Q: A lysine stands out from a strand of the target, a DUF4873 domain-containing protein from Actinomycetota. How does the starting antibody Fv meet it?

Target: MTETMTETYTGPVRVLLTDGAVLTTGQAQLEPDPETGSWRGTLQVLRGTAVAGKALVVDIEIPGGGKGRAQLVPVGEQGDRSYSKVIGLGSRPF

Starting design: VH: QVQLVQSGAEVKKPGSSVKVSCKVSGGIFSNLEINWVRQAPGQGLEWMGRILIIWGFSNYAQKFQGRVTITADESTSTAYMELSSLRSEDTAVYYCARDKLRIGLDIWGQGTMVTVSS VL: DIQMTQSPSSLSASVGDRVTITCQASQDISNDLNWYQHKPGKAPNLLISDASKRQTGVPSRFSGSGSGTHFTFTISSLQPEDIATYYCQHGWQSYHPTFGQGTKLEIK

Modelled complex:
């Protein structure tokens, strides 16, 4: 069986409250999640931002305005950066 | 399909270092999280650390902090675990494994036996 | 670190028996708990994620339940090929993942 090419996104994102207010910007690596039919990835933000180190439900927005809702799960900090896993909760933004 | 193939068995003297490789085929290497787990004879599984390859973010179990370094080389699609200041109790099988974003360690390498003896 | 206490450390059962293994976390980990099967000479195999989600290809006789600090893993009808050591493992947030000590399962 031939492996299917999968569309992914790596690049800048905005992290929004669910009411549309921008919390911060960051860098993300995002991919489809075949097991859930949703999407997933990782998020890097600056340490000390409103998002850093917190388990939150947010909207992730890519350039061009695509948005998707996700659960953030913190995994740790290194240097001036904070890292989270991104668990998509619906339509992907990419 | 992602597959993980590890380097071969090693025999080391106390006080030396070992560097185990984990070559990845399939998938997008930079998008992977690679974990390292070992099992000493007669003992259970022990998590050593992980790397989020795209960010170069690594963290380690406290027990190994200062002795373990986990890295990745994008040009060869290979992750590495280096353990220094080896002791006889470091004799174990060392595994690399992929974590699929809180799904757990779903794809494992075949294991690498490291024997530390005088 | 979060400690995972697994019991029993070993057990012996007959083909067809219902087998239950427990795992206790030293603090609340919600449902962030996985179960692995480890057969001699092979790499560990992930069976259950998120306390109860059976992985693709895992037989329906394997199940998991629980949340918070107390988790169970059940084999509803033990088969000869289920001889293995079973491990629980948490991945709770920024805490370092840890494994339980394992449960060695033997067939009478």
């Amino acid at each position: 069986m031939t492996e299917t090419m999968t569309e992914t996104y790596t690049g800048p994102v905005r992290v929004l409250l669910t009411d549309g207010a921008v919390l911060t910007t960051g860098q993300a690596q995002l991919e489809p999640d075949p097991e859930t039919g949703s999407w997933r990835g990782t998020l890097q933000v600056l340490r000390g931002t409103a998002v850093a180190g917190k388990a939150l439900v947010v909207d992730i927005e890519i350039p061009g305005g695509g948005k998707g809702r996700a659960q953030l799960v913190p995994v740790g900090e290194q240097g001036d950066r904070s890292y989270s896993k991104v668990i998509g909760l619906g339509s992907r933004p990419f | 399909q992602v597959q993980l193939v590890q380097s071969g068995a090693e025999v080391k003297k106390p006080g030396s270092s070992v560097k185990v490789s984990c070559k990845v085929s399939g998938g997008i290497f930079s998008n992977l999280e690679i974990n390292w787990v070992r099992q000493a004879p007669g003992q259970g599984l022990e998590w050593m650390g992980r790397i989020l390859i795209i960010w170069g973010f690594s963290n380690y179990a406290q027990k190994f902090q200062g002795r373990v370094t986990i890295t990745a080389d994008e040009s060869t699609s290979t992750a590495y675990m280096e353990l220094s200041s080896l002791r006889s109790e470091d004799t174990a099988v060392y595994y690399c494994a992929r974590d699929k974003l809180r799904i757990g360690l779903d794809i494992w390498g075949q294991g690498t036996m490291v024997t530390v003896s005088s | 670190d979060i400690q995972m206490t697994q019991s029993p450390s070993s057990l012996s059962a007959s083909v067809g028996d219902r087998v239950t293994i427990t795992c206790q976390a030293s603090q609340d980990i919600s449902n962030d708990l996985n179960w692995y099967q480890h057969k001699p000479g092979k790499a560990p195999n992930l069976l259950i994620s998120d306390a109860s989600k059976r992985q693709t290809g895992v037989p329906s006789r394997f199940s998991g339940s629980g949340s918070g600090t107390h988790f169970t893993f059940t084999i509803s009808s033990l088969q000869p090929e289920d001889i293995a050591t079973y491990y629980c493992q948490h991945g709770w947030q920024s805490y370092h993942p840890t494994f339980g000590q394992g449960t060695k399962l033997e067939i009478k």

A: That residue, Lys85, forms salt bridges with VH Glu33 and VH Asp99. Nearby, VH Trp55 and VH Phe57 lie against the target's strands, both touching Tyr83. All structures and binding effects here come from prediction, not measurement. Numbering is sequential along each chain, and residues without a VH or VL label belong to the target.

Q: What does VH F57Y/R102L do?

A: Computed binding goes down sharply. VH Phe57, in CDR-H2, rests on Gly76, Glu77, Gln78 and Tyr83, while VH Arg102, in CDR-H3, covers Val73 and Ile87. The variant adds a hydroxyl and removes a charge, but it has no reliable pose, and neither change can be singled out.

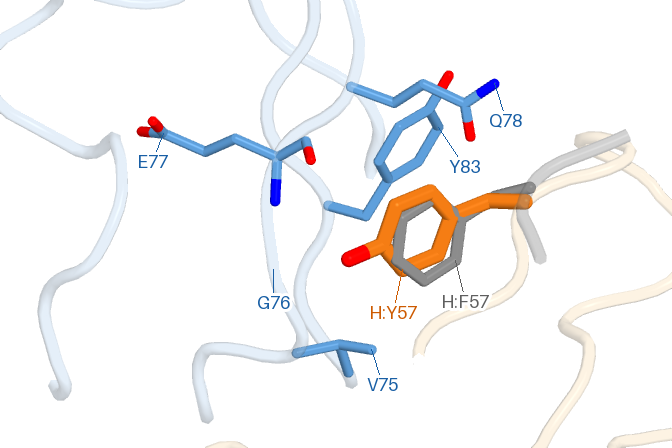
VH F57Y, with the old side chain gray, the new one orange, and target residues Val75 to Gln78 and Tyr83 blue. These views use one predicted model apiece and draw its polar contacts as dashes; a bond that most other predictions lack is treated as absent in the text.

Q: And VH F57M/VL S94P?

A: The calculation strongly disfavors it. Methionine replaces a flat ring with a flexible chain. VL Ser94, in CDR-L3, touches Val75 and shares a backbone hydrogen bond with Pro74, which a proline could disturb. The new contacts are too uncertain to confirm that.

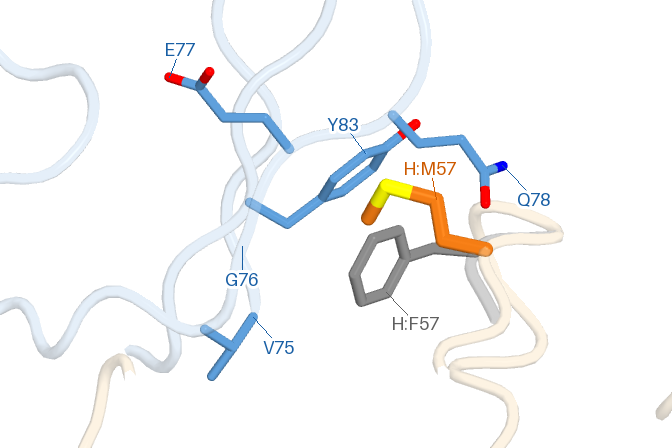
VH F57M, laid onto the earlier pose, beside Val75 to Gln78 and Tyr83.

Q: What about VH L52F/S58T, in CDR-H2?

A: Predicted affinity is much lower. VH Leu52 only grazes Val75 and Tyr83, and the backbone of VH Ser58 hydrogen-bonds to Gln78. Both replacements are bulkier and may crowd the loop, though the variant cannot be placed with confidence.

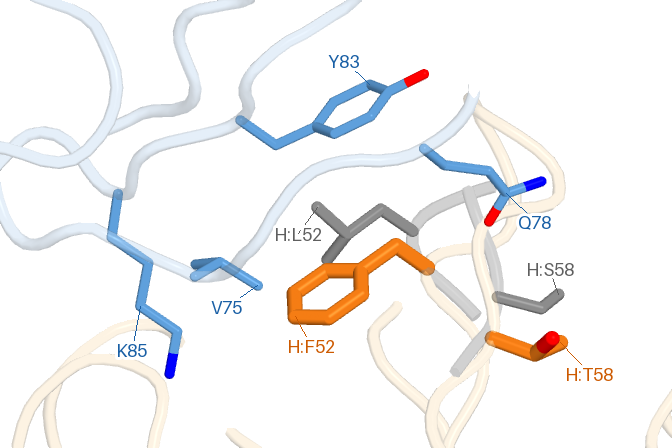
VH L52F/S58T with Val75, Gln78, Tyr83 and Lys85.

Q: How does VH W55T/F57R fare?

A: It is heavily disfavored by the calculation. VH Trp55 spans Gln27, Ala28, Gln44 and Tyr83 and hydrogen-bonds to Thr42. Removing it together with the VH Phe57 ring probably strips away much of the loop's packing surface, and no dependable pose emerges.

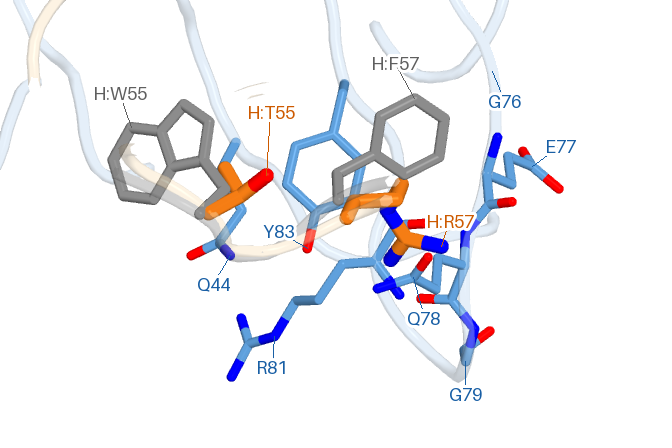
VH W55T/F57R, laid onto the earlier pose, near Gln44, Gln78, Arg81 and Tyr83.

Q: And VH G56K, between those rings?

A: Computed binding goes up, and this becomes the working design. Glycine and lysine make the same backbone hydrogen bond to Gln78, so the contacts at this position leave the gain unexplained.

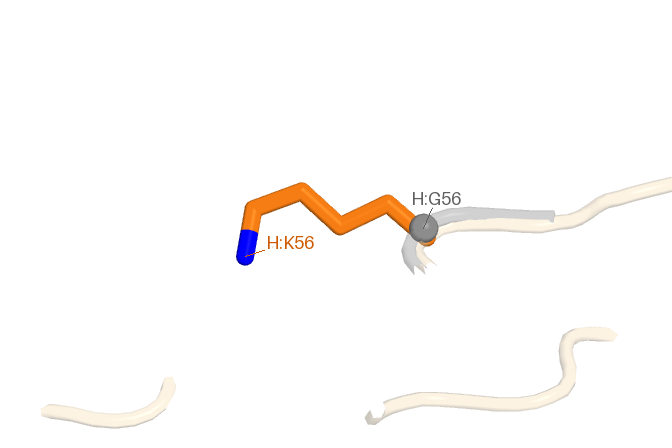
VH G56K, with no target residue close enough to be drawn.

Q: What comes of VH L52M/S58I?

A: Predicted affinity is far lower. VH Leu52 lightly touches Thr42, Val75 and Tyr83, whereas methionine settles against Val75 and Lys85. VH Ser58 only skims Gln78 in the working design, and isoleucine makes a backbone hydrogen bond to it. These fuller contacts do not account for the loss.

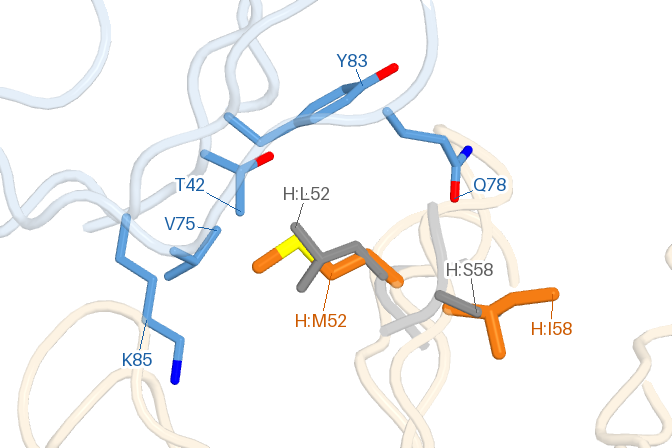
VH L52M/S58I among Thr42, Val75, Gln78, Tyr83 and Lys85.

Q: What about VH F57L alone?

A: Computed binding goes down steeply. Phenylalanine lies along Val75 through Gln78 and against Tyr83, while the leucine variant has no trustworthy pose. Leucine is also hydrophobic, so the ring's size and flatness seem to matter.

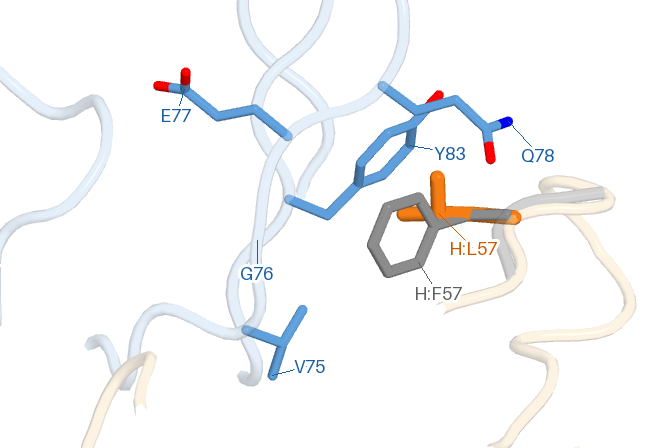
VH F57L, laid onto the earlier pose, facing Val75 to Gln78 and Tyr83.

Q: And VH F57Y/VL H96Y?

A: The calculation disfavors this step. VH Tyr57 keeps most of the ring's contacts but loses Glu77, and the backbone bond from VH Lys56 to Gln78 disappears. VL position 96, in CDR-L3, has no lasting target contact either way. The hydroxyl on VH Tyr57 may nudge CDR-H2, though its effect is not isolated.

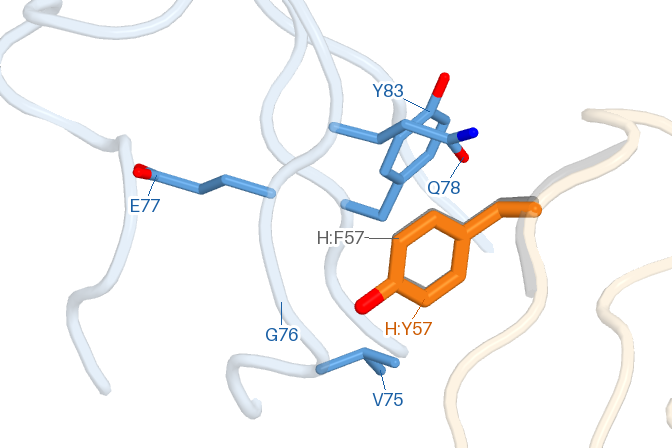
VH F57Y alongside Val75 to Gln78 and Tyr83.

Q: What happens with VH S58G/L101H?

A: Predicted affinity is much lower. VH Leu101, in CDR-H3, leans on Lys85 and Ile87, but histidine meets Arg40 and Gly41 instead. VH Gly58 brushes Gln78 as serine does. Either the shifted contacts or a looser CDR-H2 could be responsible.

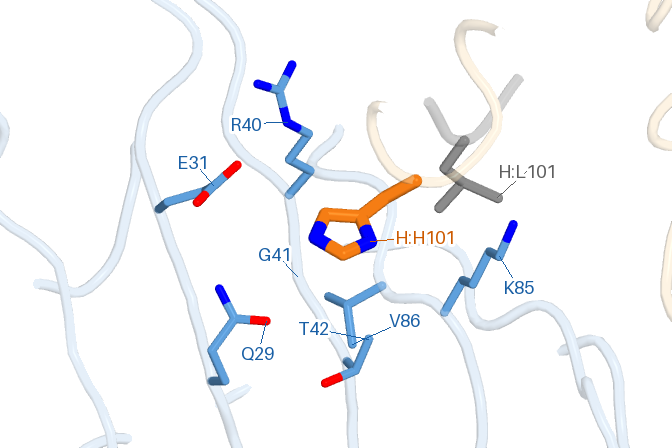
VH L101H with neighbors including Arg40, Gly41 and Lys85.

Q: How about VH I54A, in CDR-H2?

A: Computed binding goes down a long way. Isoleucine presses against Gln29, which alanine hardly reaches, and VH Lys56 loses its bond to Gln78. VH Asn31 gains hydrogen bonds to Gln29 and Glu31, and VH Lys100 gains packing against Glu35, but these apparently cannot replace the larger nonpolar side chain.

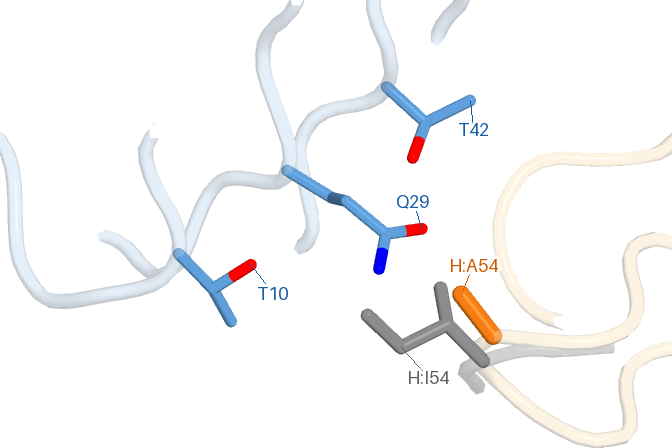
VH I54A near Thr10, Gln29 and Thr42.

Q: And VH L101K?

A: It is strongly disfavored by the calculation. Leucine's contacts with Lys85 and Ile87 give way to an uncertain pose. A positive charge so near Lys85 and Arg40 is plausibly repelled.

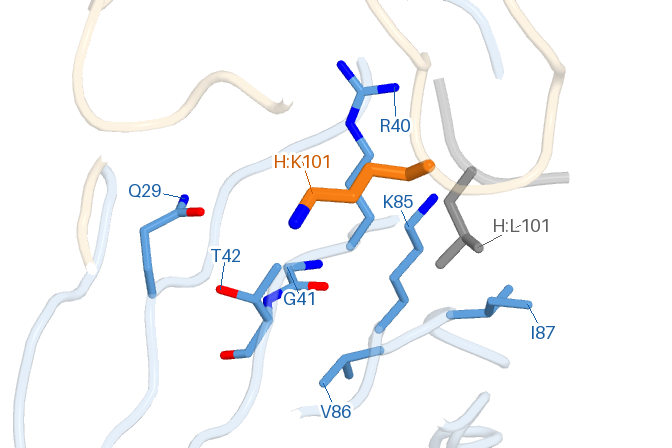
VH L101K, laid onto the earlier pose, near Arg40, Lys85 and Ile87.

Q: What does VH S58G/D99R give?

A: Far lower predicted affinity. VH Ser58 has just a glancing contact with Gln78, but VH Asp99, in CDR-H3, forms a salt bridge with Lys85. Reversing that charge is the likelier cause, although the changes come together and the variant has no reliable placement.

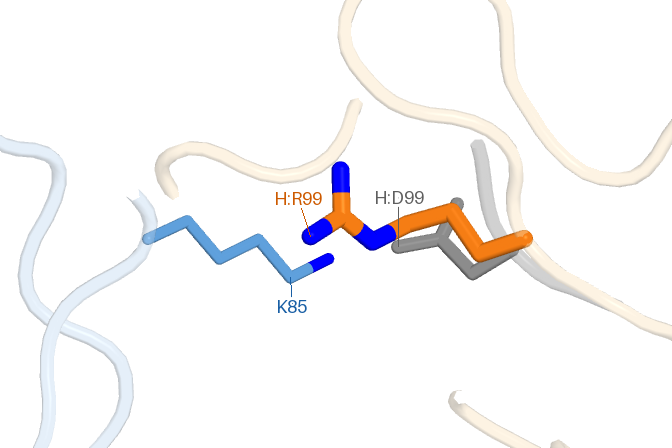
VH D99R, laid onto the earlier pose, opposite Lys85.

Q: And VH S58I by itself?

A: Computed binding goes down sharply. A faint touch on Gln78 again becomes a backbone hydrogen bond, which does not explain the drop. This change is thus enough for a large loss without VH L52M, whose own effect stays unknown.

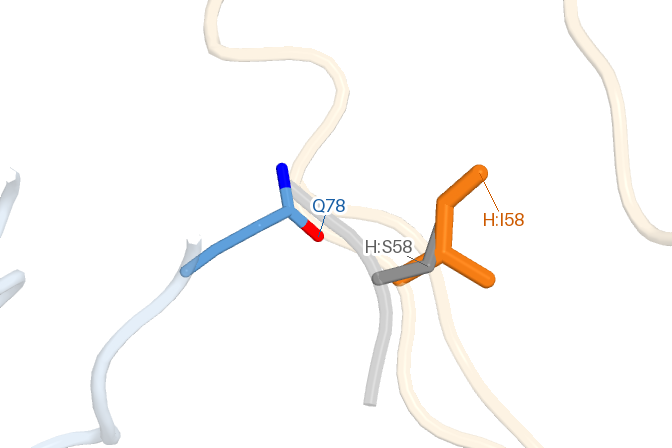
VH S58I next to Gln78.

Q: What about VH L101S/VL Y95P?

A: Predicted affinity is higher, and both changes join the working design. VH Ser101 trades leucine's packing against Lys85 and Ile87 for a hydrogen bond to Lys85, a natural pairing of hydroxyl and charged amine. In CDR-L3, VL Pro95 rests on the nonpolar Val75, where tyrosine has no steady contact. Either or both may supply the gain.

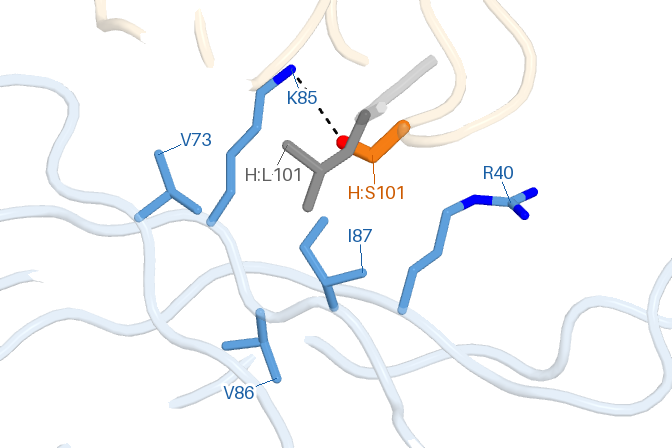
VH L101S with Arg40, Val73, Lys85, Val86 and Ile87.

Q: How does VH K56G/VL Q55R turn out?

A: The calculation favors it, so both are carried forward. VL Gln55, in CDR-L2, has no stable target contact, but arginine reaches Glu35 in a salt bridge. VH Gly56 keeps the backbone bond to Gln78, and VH Ser58 regains its own, though VH Asp106 now sits near the like-charged Glu35. The salt bridge is a plausible source of the gain, but it is not tested separately.

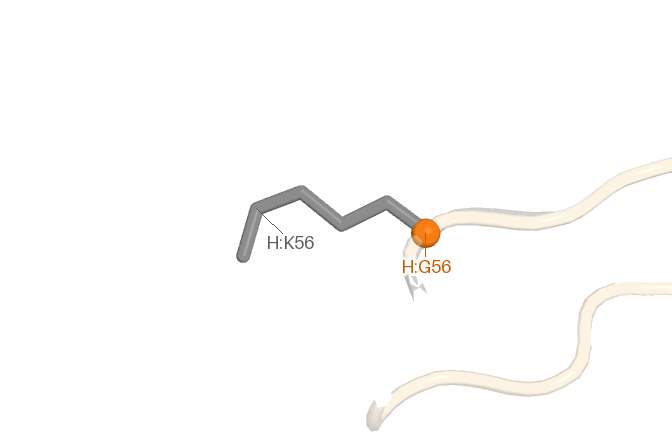
VH K56G, with no target residue near enough to appear.

Q: And VH S101N/R102F?

A: Computed binding goes down greatly. VH Asn101 leaves Lys85 to hydrogen-bond with Glu31 and touch Arg40. VH Phe102 exchanges arginine's contact with Ile87 for Arg40, Gly41, Thr42 and Lys85. VL Asp50 gains a salt bridge to Arg40, but VH Glu33 and VH Asp99 both lose theirs to Lys85, which probably outweighs the new contacts.

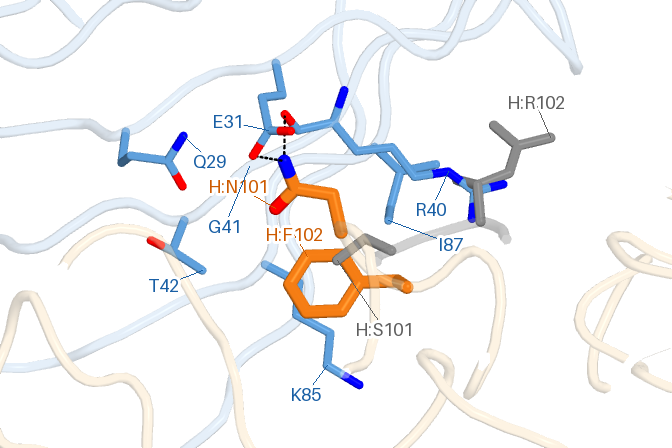
VH S101N/R102F, with the old binder laid onto the new pose, near Glu31, Arg40, Lys85 and Ile87.

Q: What does VL P95V do?

A: Predicted affinity is lower, so proline stays. Both side chains touch Val75, but with valine VH Ile103 loses its contact with Glu35. Proline's rigid backbone may help position the neighboring loops.

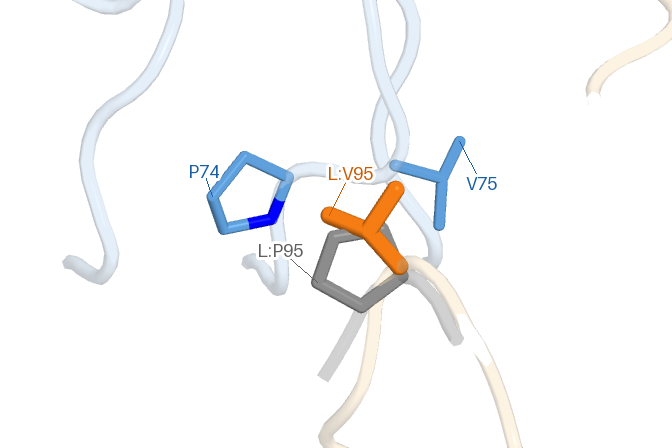
VL P95V beside Pro74 and Val75.

Q: Which design is best overall?

A: The one carrying VH L101S and VL Q55R/Y95P, with VH position 56 back to glycine. Its predicted affinity is far higher than the starting design's, and its interface is modelled with confidence.

Final design: VH: QVQLVQSGAEVKKPGSSVKVSCKVSGGIFSNLEINWVRQAPGQGLEWMGRILIIWGFSNYAQKFQGRVTITADESTSTAYMELSSLRSEDTAVYYCARDKSRIGLDIWGQGTMVTVSS VL: DIQMTQSPSSLSASVGDRVTITCQASQDISNDLNWYQHKPGKAPNLLISDASKRRTGVPSRFSGSGSGTHFTFTISSLQPEDIATYYCQHGWQSPHPTFGQGTKLEIK

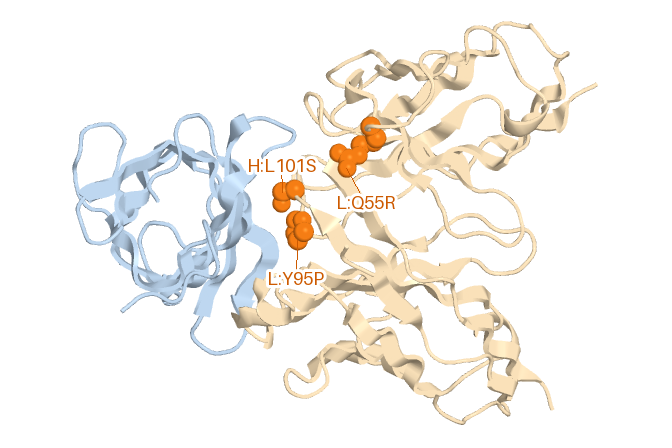
The whole final complex, with the target pale blue, the binder pale orange, and side chains that differ from the start as orange spheres.

Q: So what does this target want from a binder?

A: The predictions favor surrounding Lys85 with acidic VH Glu33 and VH Asp99, plus a small hydroxyl side chain at VH position 101. Along the strands they favor broad nonpolar surfaces: VH Ile54 on Gln29, and VH Trp55 and VH Phe57 around Tyr83, while VH Gly56 and VH Ser58 offer their backbones to Gln78. VL Pro95 on Val75 and a positive VL Arg55 facing Glu35 complete the picture, although these, like VH Ser101, enter only in paired changes.

The calculations disfavor every tested variant that replaces VH Phe57 or VH Ser58, as well as those that shorten VH Ile54, put positive charge at VH position 99 or 101, or give up the Lys85 salt bridges for contacts elsewhere.